Mutating a nanobody against an alkaline-shock protein

The target was an alkaline-shock protein from Eubacteriales: MSGKFDNSRGNVKIANSVIAKIAGYAATSCYGVVGMATSGGKDGIAKLLKREMMDRGVKVKLGENGIDISLYIIVEYGTNINAIGEVIRSSVKYKVEEMSGLNVNTVDVNVEGIRVN

The starting nanobody, numbered sequentially along its chain, was: QLQLVESGGGLVQAGGSMRLSCAASGSISNKLMGWHRQAPGKQRELVAAIIADYPFYDDSVKGRFTISRDNTKNTVYLQMNSLKVEDTAVYYCARLIITINGYKPYWGQGTQVTVSS

Predicted starting complex, target first:
Amino acid sequence: MSGKFDNSRGNVKIANSVIAKIAGYAATSCYGVVGMATSGGKDGIAKLLKREMMDRGVKVKLGENGIDISLYIIVEYGTNINAIGEVIRSSVKYKVEEMSGLNVNTVDVNVEGIRVN
Amino acid sequence: QLQLVESGGGLVQAGGSMRLSCAASGSISNKLMGWHRQAPGKQRELVAAIIADYPFYDDSVKGRFTISRDNTKNTVYLQMNSLKVEDTAVYYCARLIITINGYKPYWGQGTQVTVSS
């Protein structure tokens, strides 16, 4: 294990949380995205996350070759999911790379629900 | 190299409040900035971090401490409320660079905070 700051599980957890927050912010700024979601509970229904907890709708994997990001979102009814998927991937990649300085390998977009109202 | 100068430390009674400042020699706008502390005989630990408008806190200070920044003054603040004797430490401002192993801190000089019972 490397030095006390670089080898702490706490340091990796915080770095992941920072990246997840940036990614959540970028995703929720895209047109048609209502917000971030948790995976459903026992009933399988995804829950819309409050803005303060939107990083819980993002999975981050830091690796030797960069960052892998999985987004879990709720979209507005009538949103063209195929059309906005590429916008979301590009926006999240750009913002995370800009603010973290690390390469983003993949951004995987998972639509967990649709808001009809 | 971004230079960091902490100020605002001193002696305070338990239950009291104190505000620390960290003046940076250059722009902090898109930089991950943080506060660490080191109690006597203990390892230096992250207390709080901020990127853009997104703060992150160690559980031991959540609800009592608030990190903020003023980009026009290139200054990071740590508002410490409901102080406990356990909060006695040297507090360090840091520029935090995210790496594949977590983050790498670049430290200021530190400022002493002493909480008396």
């Amino acid at each position: 294990m490397s030095g006390k700051f670089d080898n702490s599980r706490g340091n990796v957890k915080i770095a992941n949380s920072v990246i997840a927050k940036i990614a959540g912010y970028a995703a929720t700024s895209c047109y048609g995205v209502v917000g971030m979601a948790t995976s459903g509970g026992k009933d399988g229904i995804a829950k819309l996350l409050k803005r303060e907890m939107m990083d819980r709708g993002v999975k981050v994997k830091l690796g030797e070759n960069g960052i892998d990001i999985s987004l879990y979102i709720i979209v507005e009814y009538g949103t063209n999911i195929n059309a906005i998927g590429e916008v979301i991937r590009s926006s999240v990649k750009y913002k995370v790379e800009e603010m973290s300085g690390l390469n983003v390998n993949t951004v995987d977009v998972n639509v967990e629900g649709i808001r009809v109202n | 190299q971004l230079q960091l100068v902490e100020s605002g430390g001193g002696l305070v009674q338990a239950g009291g409040s104190m505000r620390l400042s960290c003046a940076a020699s250059g722009s902090i706008s898109n930089k991950l900035m943080g506060w660490h502390r080191q109690a006597p005989g203990k390892q230096r630990e992250l207390v709080a971090a901020i990127i853009a408008d997104y703060p992150f806190y160690d559980d031991s200070v959540k609800g009592r401490f608030t990190i903020s920044r003023d980009n026009t003054k290139n200054t990071v603040y740590l508002q410490m409320n409901s102080l406990k004797v356990e909060d006695t430490a040297v507090y360090y401002c840091a520029r935090l660079i995210i790496t594949i192993n977590g983050y790498k801190p670049y430290w200021g000089q530190g400022t002493q905070v002493t909480v008396s019972s």

Every structure and binding outcome here was predicted, not measured.

In the starting binder, L32->D in CDR1 with F56->V in CDR2 reduced predicted binding. L32 had rested on target V18, and F56 on S17, V18 and K21 of the same helix, but the mutant could not be placed with confidence. A charge against valine and the loss of an aromatic ring were both plausible costs, though they could not be separated.

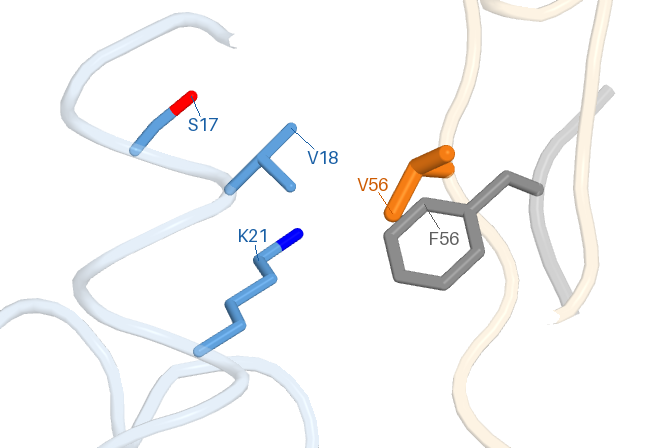
F56->V beside target S17, V18 and K21, with the old side chain gray, the new one orange and target residues blue. Only one of the repeated predictions is pictured each time, with dashes for its possible hydrogen bonds; the text follows the consensus of the predictions, so the two can differ.

F56->W with I100->M in CDR3 was predicted to bind more weakly than the running best, still the starting design. F56 had lain along the target helix, whereas I100 only grazed target L62, G63 and E64. No reliable complex emerged. Tryptophan may have been too bulky for the helix face, but the methionine could also have contributed.

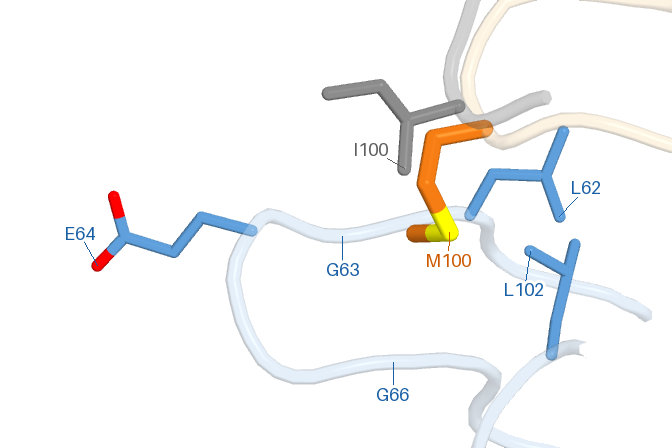
I100->M near target L62, G63, E64, G66 and L102.

The CDR2 mutant Y54->Q was predicted to be affinity-lowering. The tyrosine had packed against target K21, Y25 and M54, and with glutamine the binder found no convincing position. A flexible amide was probably a poor substitute for a flat ring among these largely nonpolar side chains.

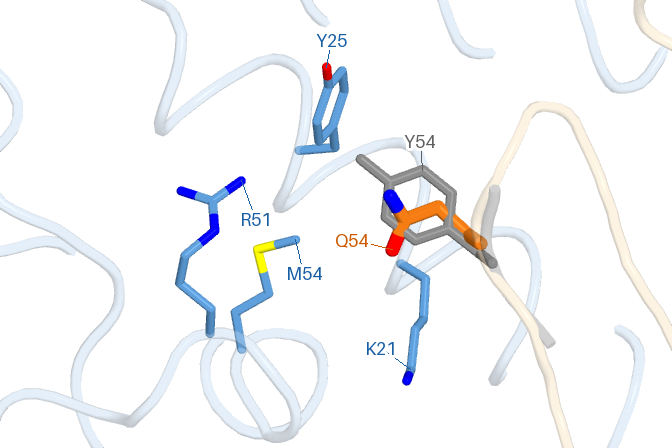
Y54->Q with target K21, Y25, R51 and M54.

When I98->V and Y103->N were modeled together in CDR3, the complex was destabilized. I98 had sat against target V18, I19 and S100, and Y103 against target N11, while the mutant's placement was uncertain. Both mutations shortened a contacting side chain, so either might have loosened the loop's hold.

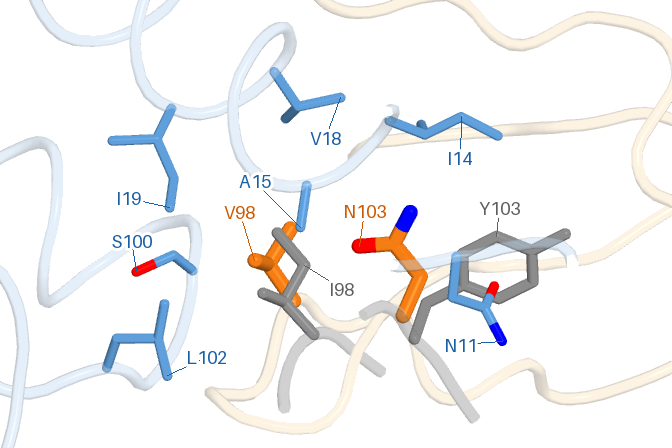
I98->V and Y103->N among target N11, I14, A15, V18, I19, S100 and L102.

In the starting binder, Y54->F boosted predicted binding and became the running best. The ring stayed against target K21 and Y25, although the contact with target M54 dropped out. The contacts alone did not explain the gain; perhaps removing the hydroxyl spared the cost of partly burying a polar group.

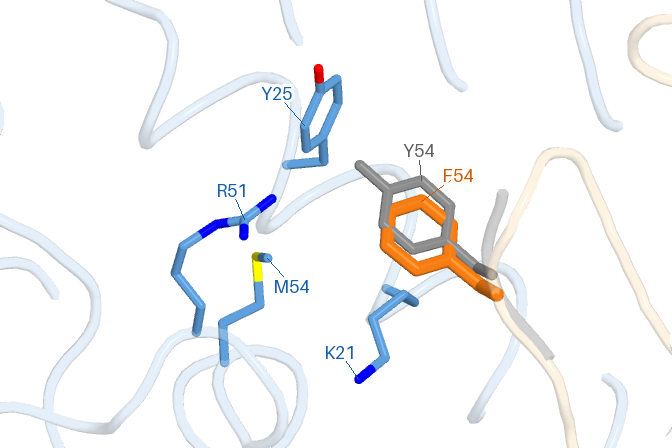
Y54->F alongside target K21, Y25, R51 and M54.

F54->Y with G102->Y in CDR3 came out far weaker than the running best in the prediction. F54 had lain on target K21 and Y25, and G102 had brushed target N11, V12 and A15; the mutant gave no dependable arrangement. The reversion undid a favorable mutation, and a large ring in place of glycine may also have crowded the target or strained the loop.

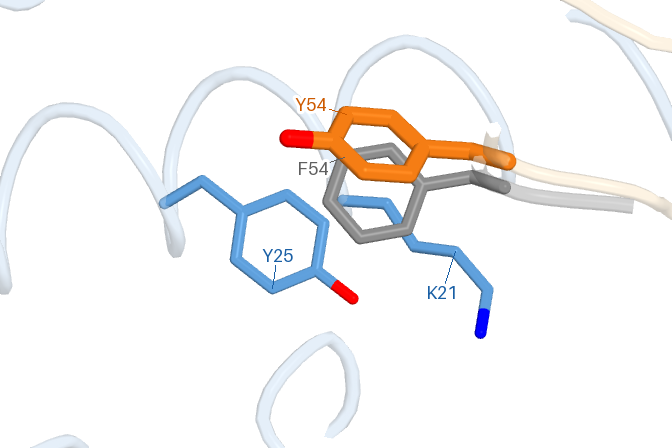
F54->Y next to target K21 and Y25.

The mutant L32->V was computed to be strongly affinity-lowering. Leucine had reached target V18, but with valine the nanobody could no longer be confidently positioned. Hydrophobicity alone was apparently insufficient here, and the shorter, beta-branched side chain probably fell short of the helix.

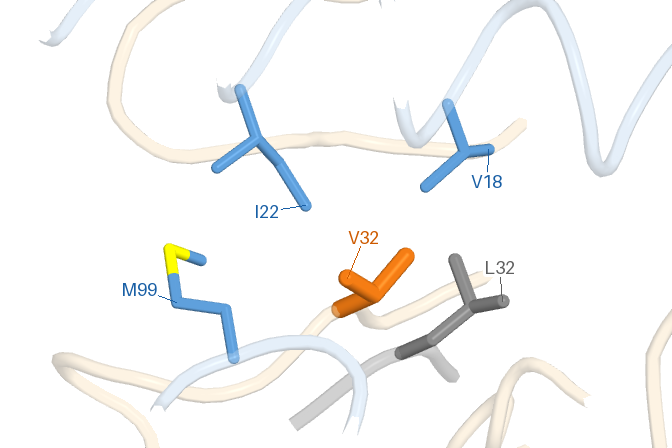
L32->V facing target V18, I22 and M99.

When G102->A and Y103->I were modeled, the complex was greatly destabilized. In the running best, Y103 both packed against target N11 and hydrogen-bonded to it, with G102 skimming the same helical stretch. The new contacts could not be trusted. Isoleucine had no hydroxyl for that bond, and alanine may have restricted the loop, but neither was tested alone.

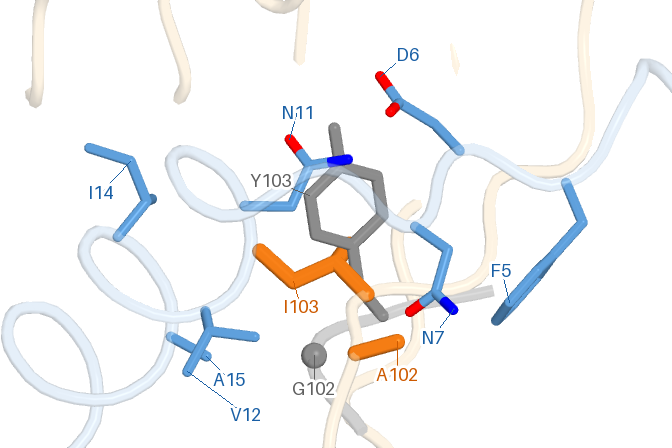
Y103->I and G102->A near target F5, D6, N7, N11, V12, I14 and A15.

In the F54 binder, F54->M with Y103->N sharply reduced predicted binding. The pair removed the ring lying on target K21 and Y25 as well as the ring engaging target N11, and left no well-defined complex. Methionine kept hydrophobicity and asparagine could still form hydrogen bonds, which suggested that shape or reach mattered at one or both sites.

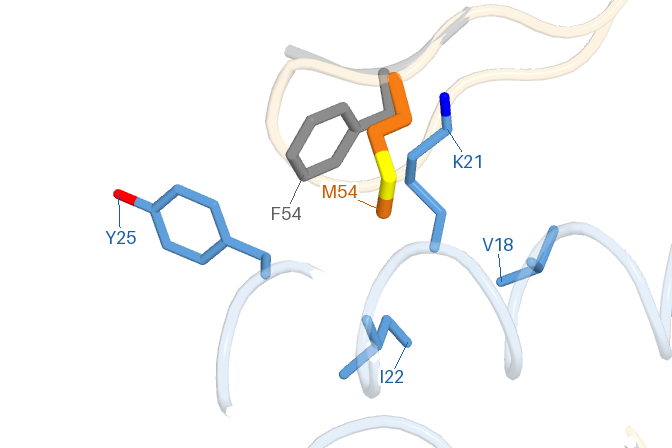
F54->M, laid onto the earlier design's pose, with target V18, K21, I22 and Y25.

I100->A was predicted to be about equivalent to the running best, and was not carried forward. Isoleucine had leaned on target G63 and E64, while alanine only just met target L62 and G63. Since most of the side chain could go with little effect, its packing had probably been worth little.

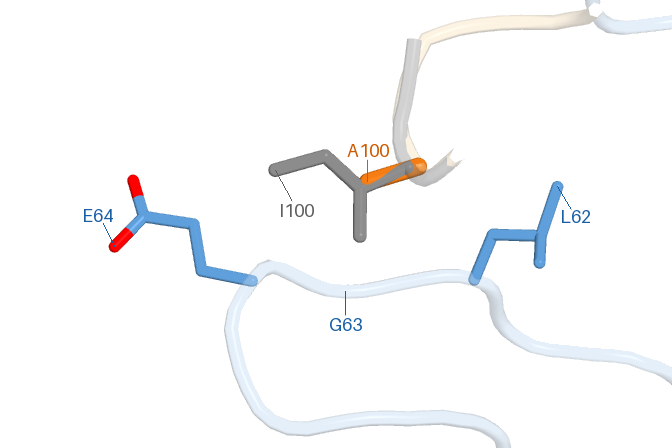
I100->A beside target L62, G63 and E64.

The mutant I100->L was predicted to be affinity-enhancing, and L100 joined F54 in the running best. Where isoleucine had touched target G63 and E64, leucine settled against E64, N65, G66 and L102. Moving the branch farther from the backbone seemed to let a side chain of the same size reach a hydrophobic partner in the target's L102.

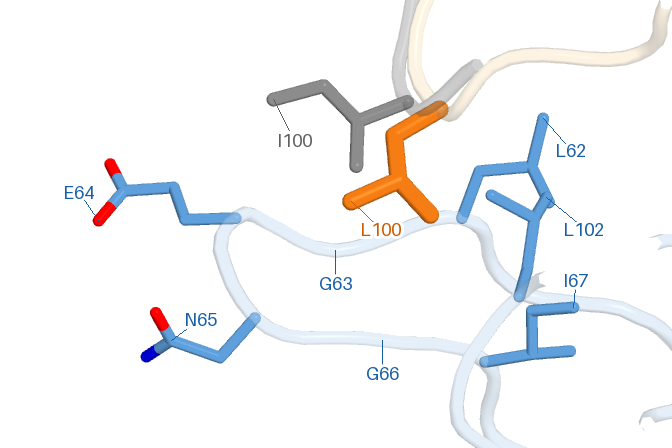
I100->L with target L62 through I67 and L102.

When F54->L and L100->T were modeled, the complex was destabilized. L54 kept target Y25 and picked up I22, but gave up K21, R51 and M54, which F54 touched in the running best. T100 retreated to target G63 and E64. Elsewhere, binder N30 left target M99, binder I51 left target V18, and Y103 lost its hydrogen bond to target N11. The pair thus appeared to disturb the wider interface, with neither mutation singled out.

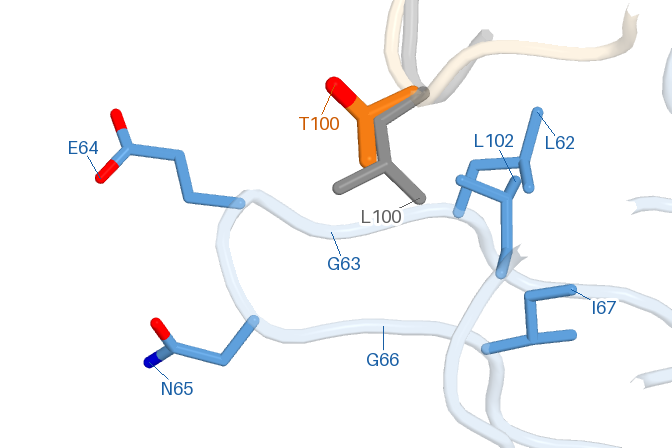
L100->T near target L62 through I67 and L102.

In the F54, L100 binder, Y103->F reduced predicted binding. The ring still lay on target N11 and I14 and added A15, but the hydrogen bond to N11 was gone. Binder L46, I98 and L100 gained contacts with target N11, S100 and L62, respectively, while binder N30, I51 and L100 lost target M99, V18 and G66. The hydroxyl seemed to matter here, and the rearranged packing did not make up for it.

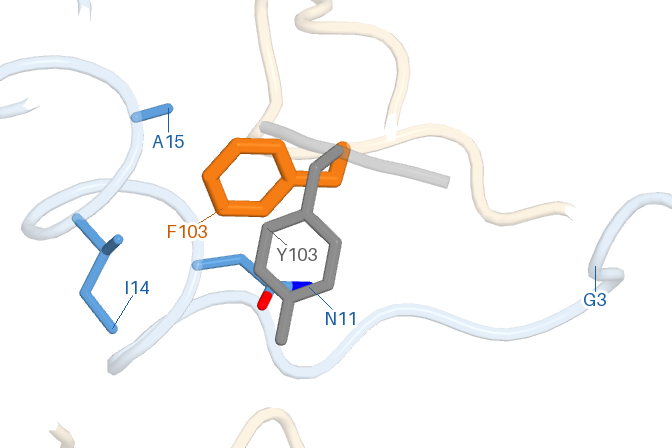
Y103->F among target G3, N11, I14 and A15.

N30->T in CDR1 with L100->I was computed to bind more weakly than the running best. N30 had packed against target M99, which threonine scarcely reached. Isoleucine traded leucine's seat on target E64, N65, G66 and L102 for glancing contacts with V12, L62, G63 and E64. That fitted the earlier preference for leucine, though the share due to T30 remained unknown.

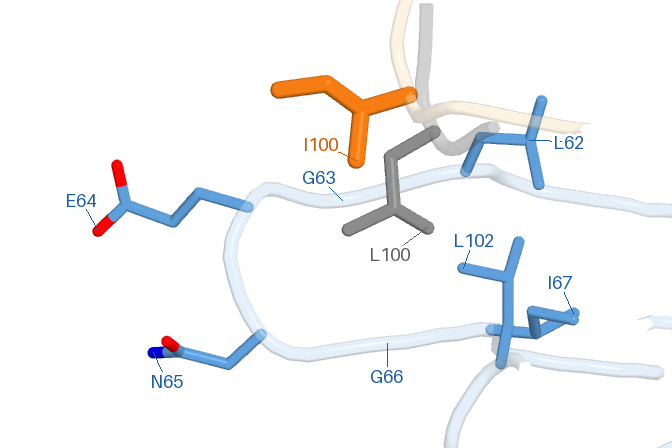
L100->I beside target L62 through I67 and L102.

The single mutant I98->V was predicted to be strongly affinity-lowering. I98 had nestled among target A15, V18, I19 and L102, and with valine no credible binding mode remained. So large a penalty for one carbon suggested that isoleucine filled this hydrophobic patch closely.

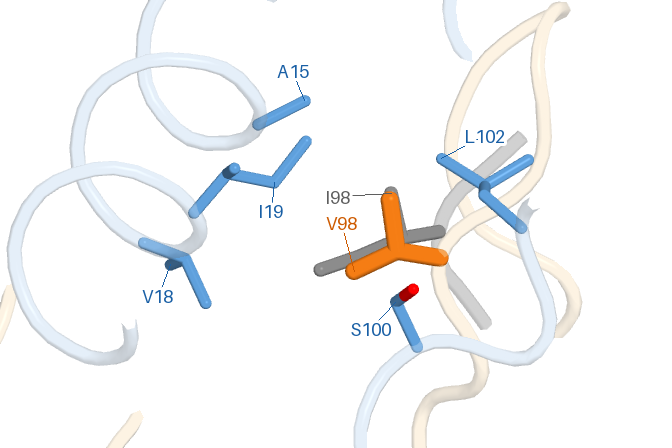
I98->V with target A15, V18, I19, S100 and L102.

When A52->L in CDR2 and L100->T were modeled, the complex was stabilized, and both mutations were kept. A52 had made no consistent contact, whereas leucine packed against target Y25 and M99, and the neighboring binder D53 gained a salt bridge to target R51. T100 gave up leucine's packing and merely brushed target L62 and G63. The new CDR2 contacts may have outweighed that loss, but neither mutation was tried alone.

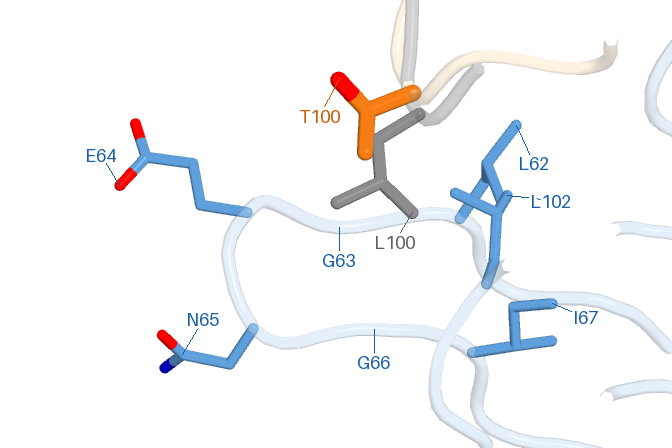
L100->T alongside target L62 through I67 and L102.

That mutant was the best overall, carrying A52->L, Y54->F and I100->T relative to the start. It was predicted to bind far better than the starting nanobody, with moderate confidence in its modeled interface. Its sequence was: QLQLVESGGGLVQAGGSMRLSCAASGSISNKLMGWHRQAPGKQRELVAAIILDFPFYDDSVKGRFTISRDNTKNTVYLQMNSLKVEDTAVYYCARLIITTNGYKPYWGQGTQVTVSS

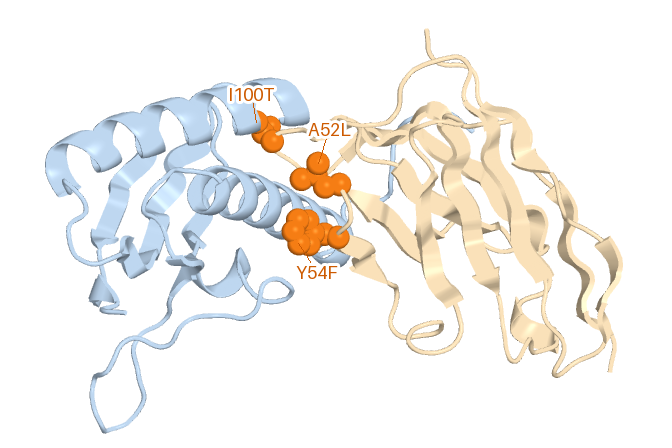
The whole final complex, with the target pale blue, the binder pale orange and the changed side chains L52, F54 and T100 as orange spheres.

The predictions favored closely fitted hydrophobic side chains along the target helix from S17 to Y25. Binder L32 and I98 converged on target V18, and valine was a very poor replacement for either. Binder I51 and F56 covered the same helix, although I51 was never mutated and F56 only in pairs. At binder position 54, against target K21 and Y25, phenylalanine was preferred to tyrosine and tyrosine to glutamine, while leucine and methionine appeared only in losing pairs. Position 103 showed the opposite preference for the hydroxyl, favoring a tyrosine that hydrogen-bonded to target N11. Around it in the final model, the unmutated binder residues H36 and P105 met target F5, L46 met target I14, and K104 met target G3.

Binder position 100 was more forgiving. Leucine did best among single mutations, yet alanine matched isoleucine, and the best design carried threonine there, together with a leucine at 52 reaching target Y25 and M99 and a salt bridge from D53 to target R51. Overall, the predictions favored keeping the core intact while extending the packing at its edge, and they argued against shortening L32 or I98, making position 54 more polar, or taking the hydroxyl from Y103.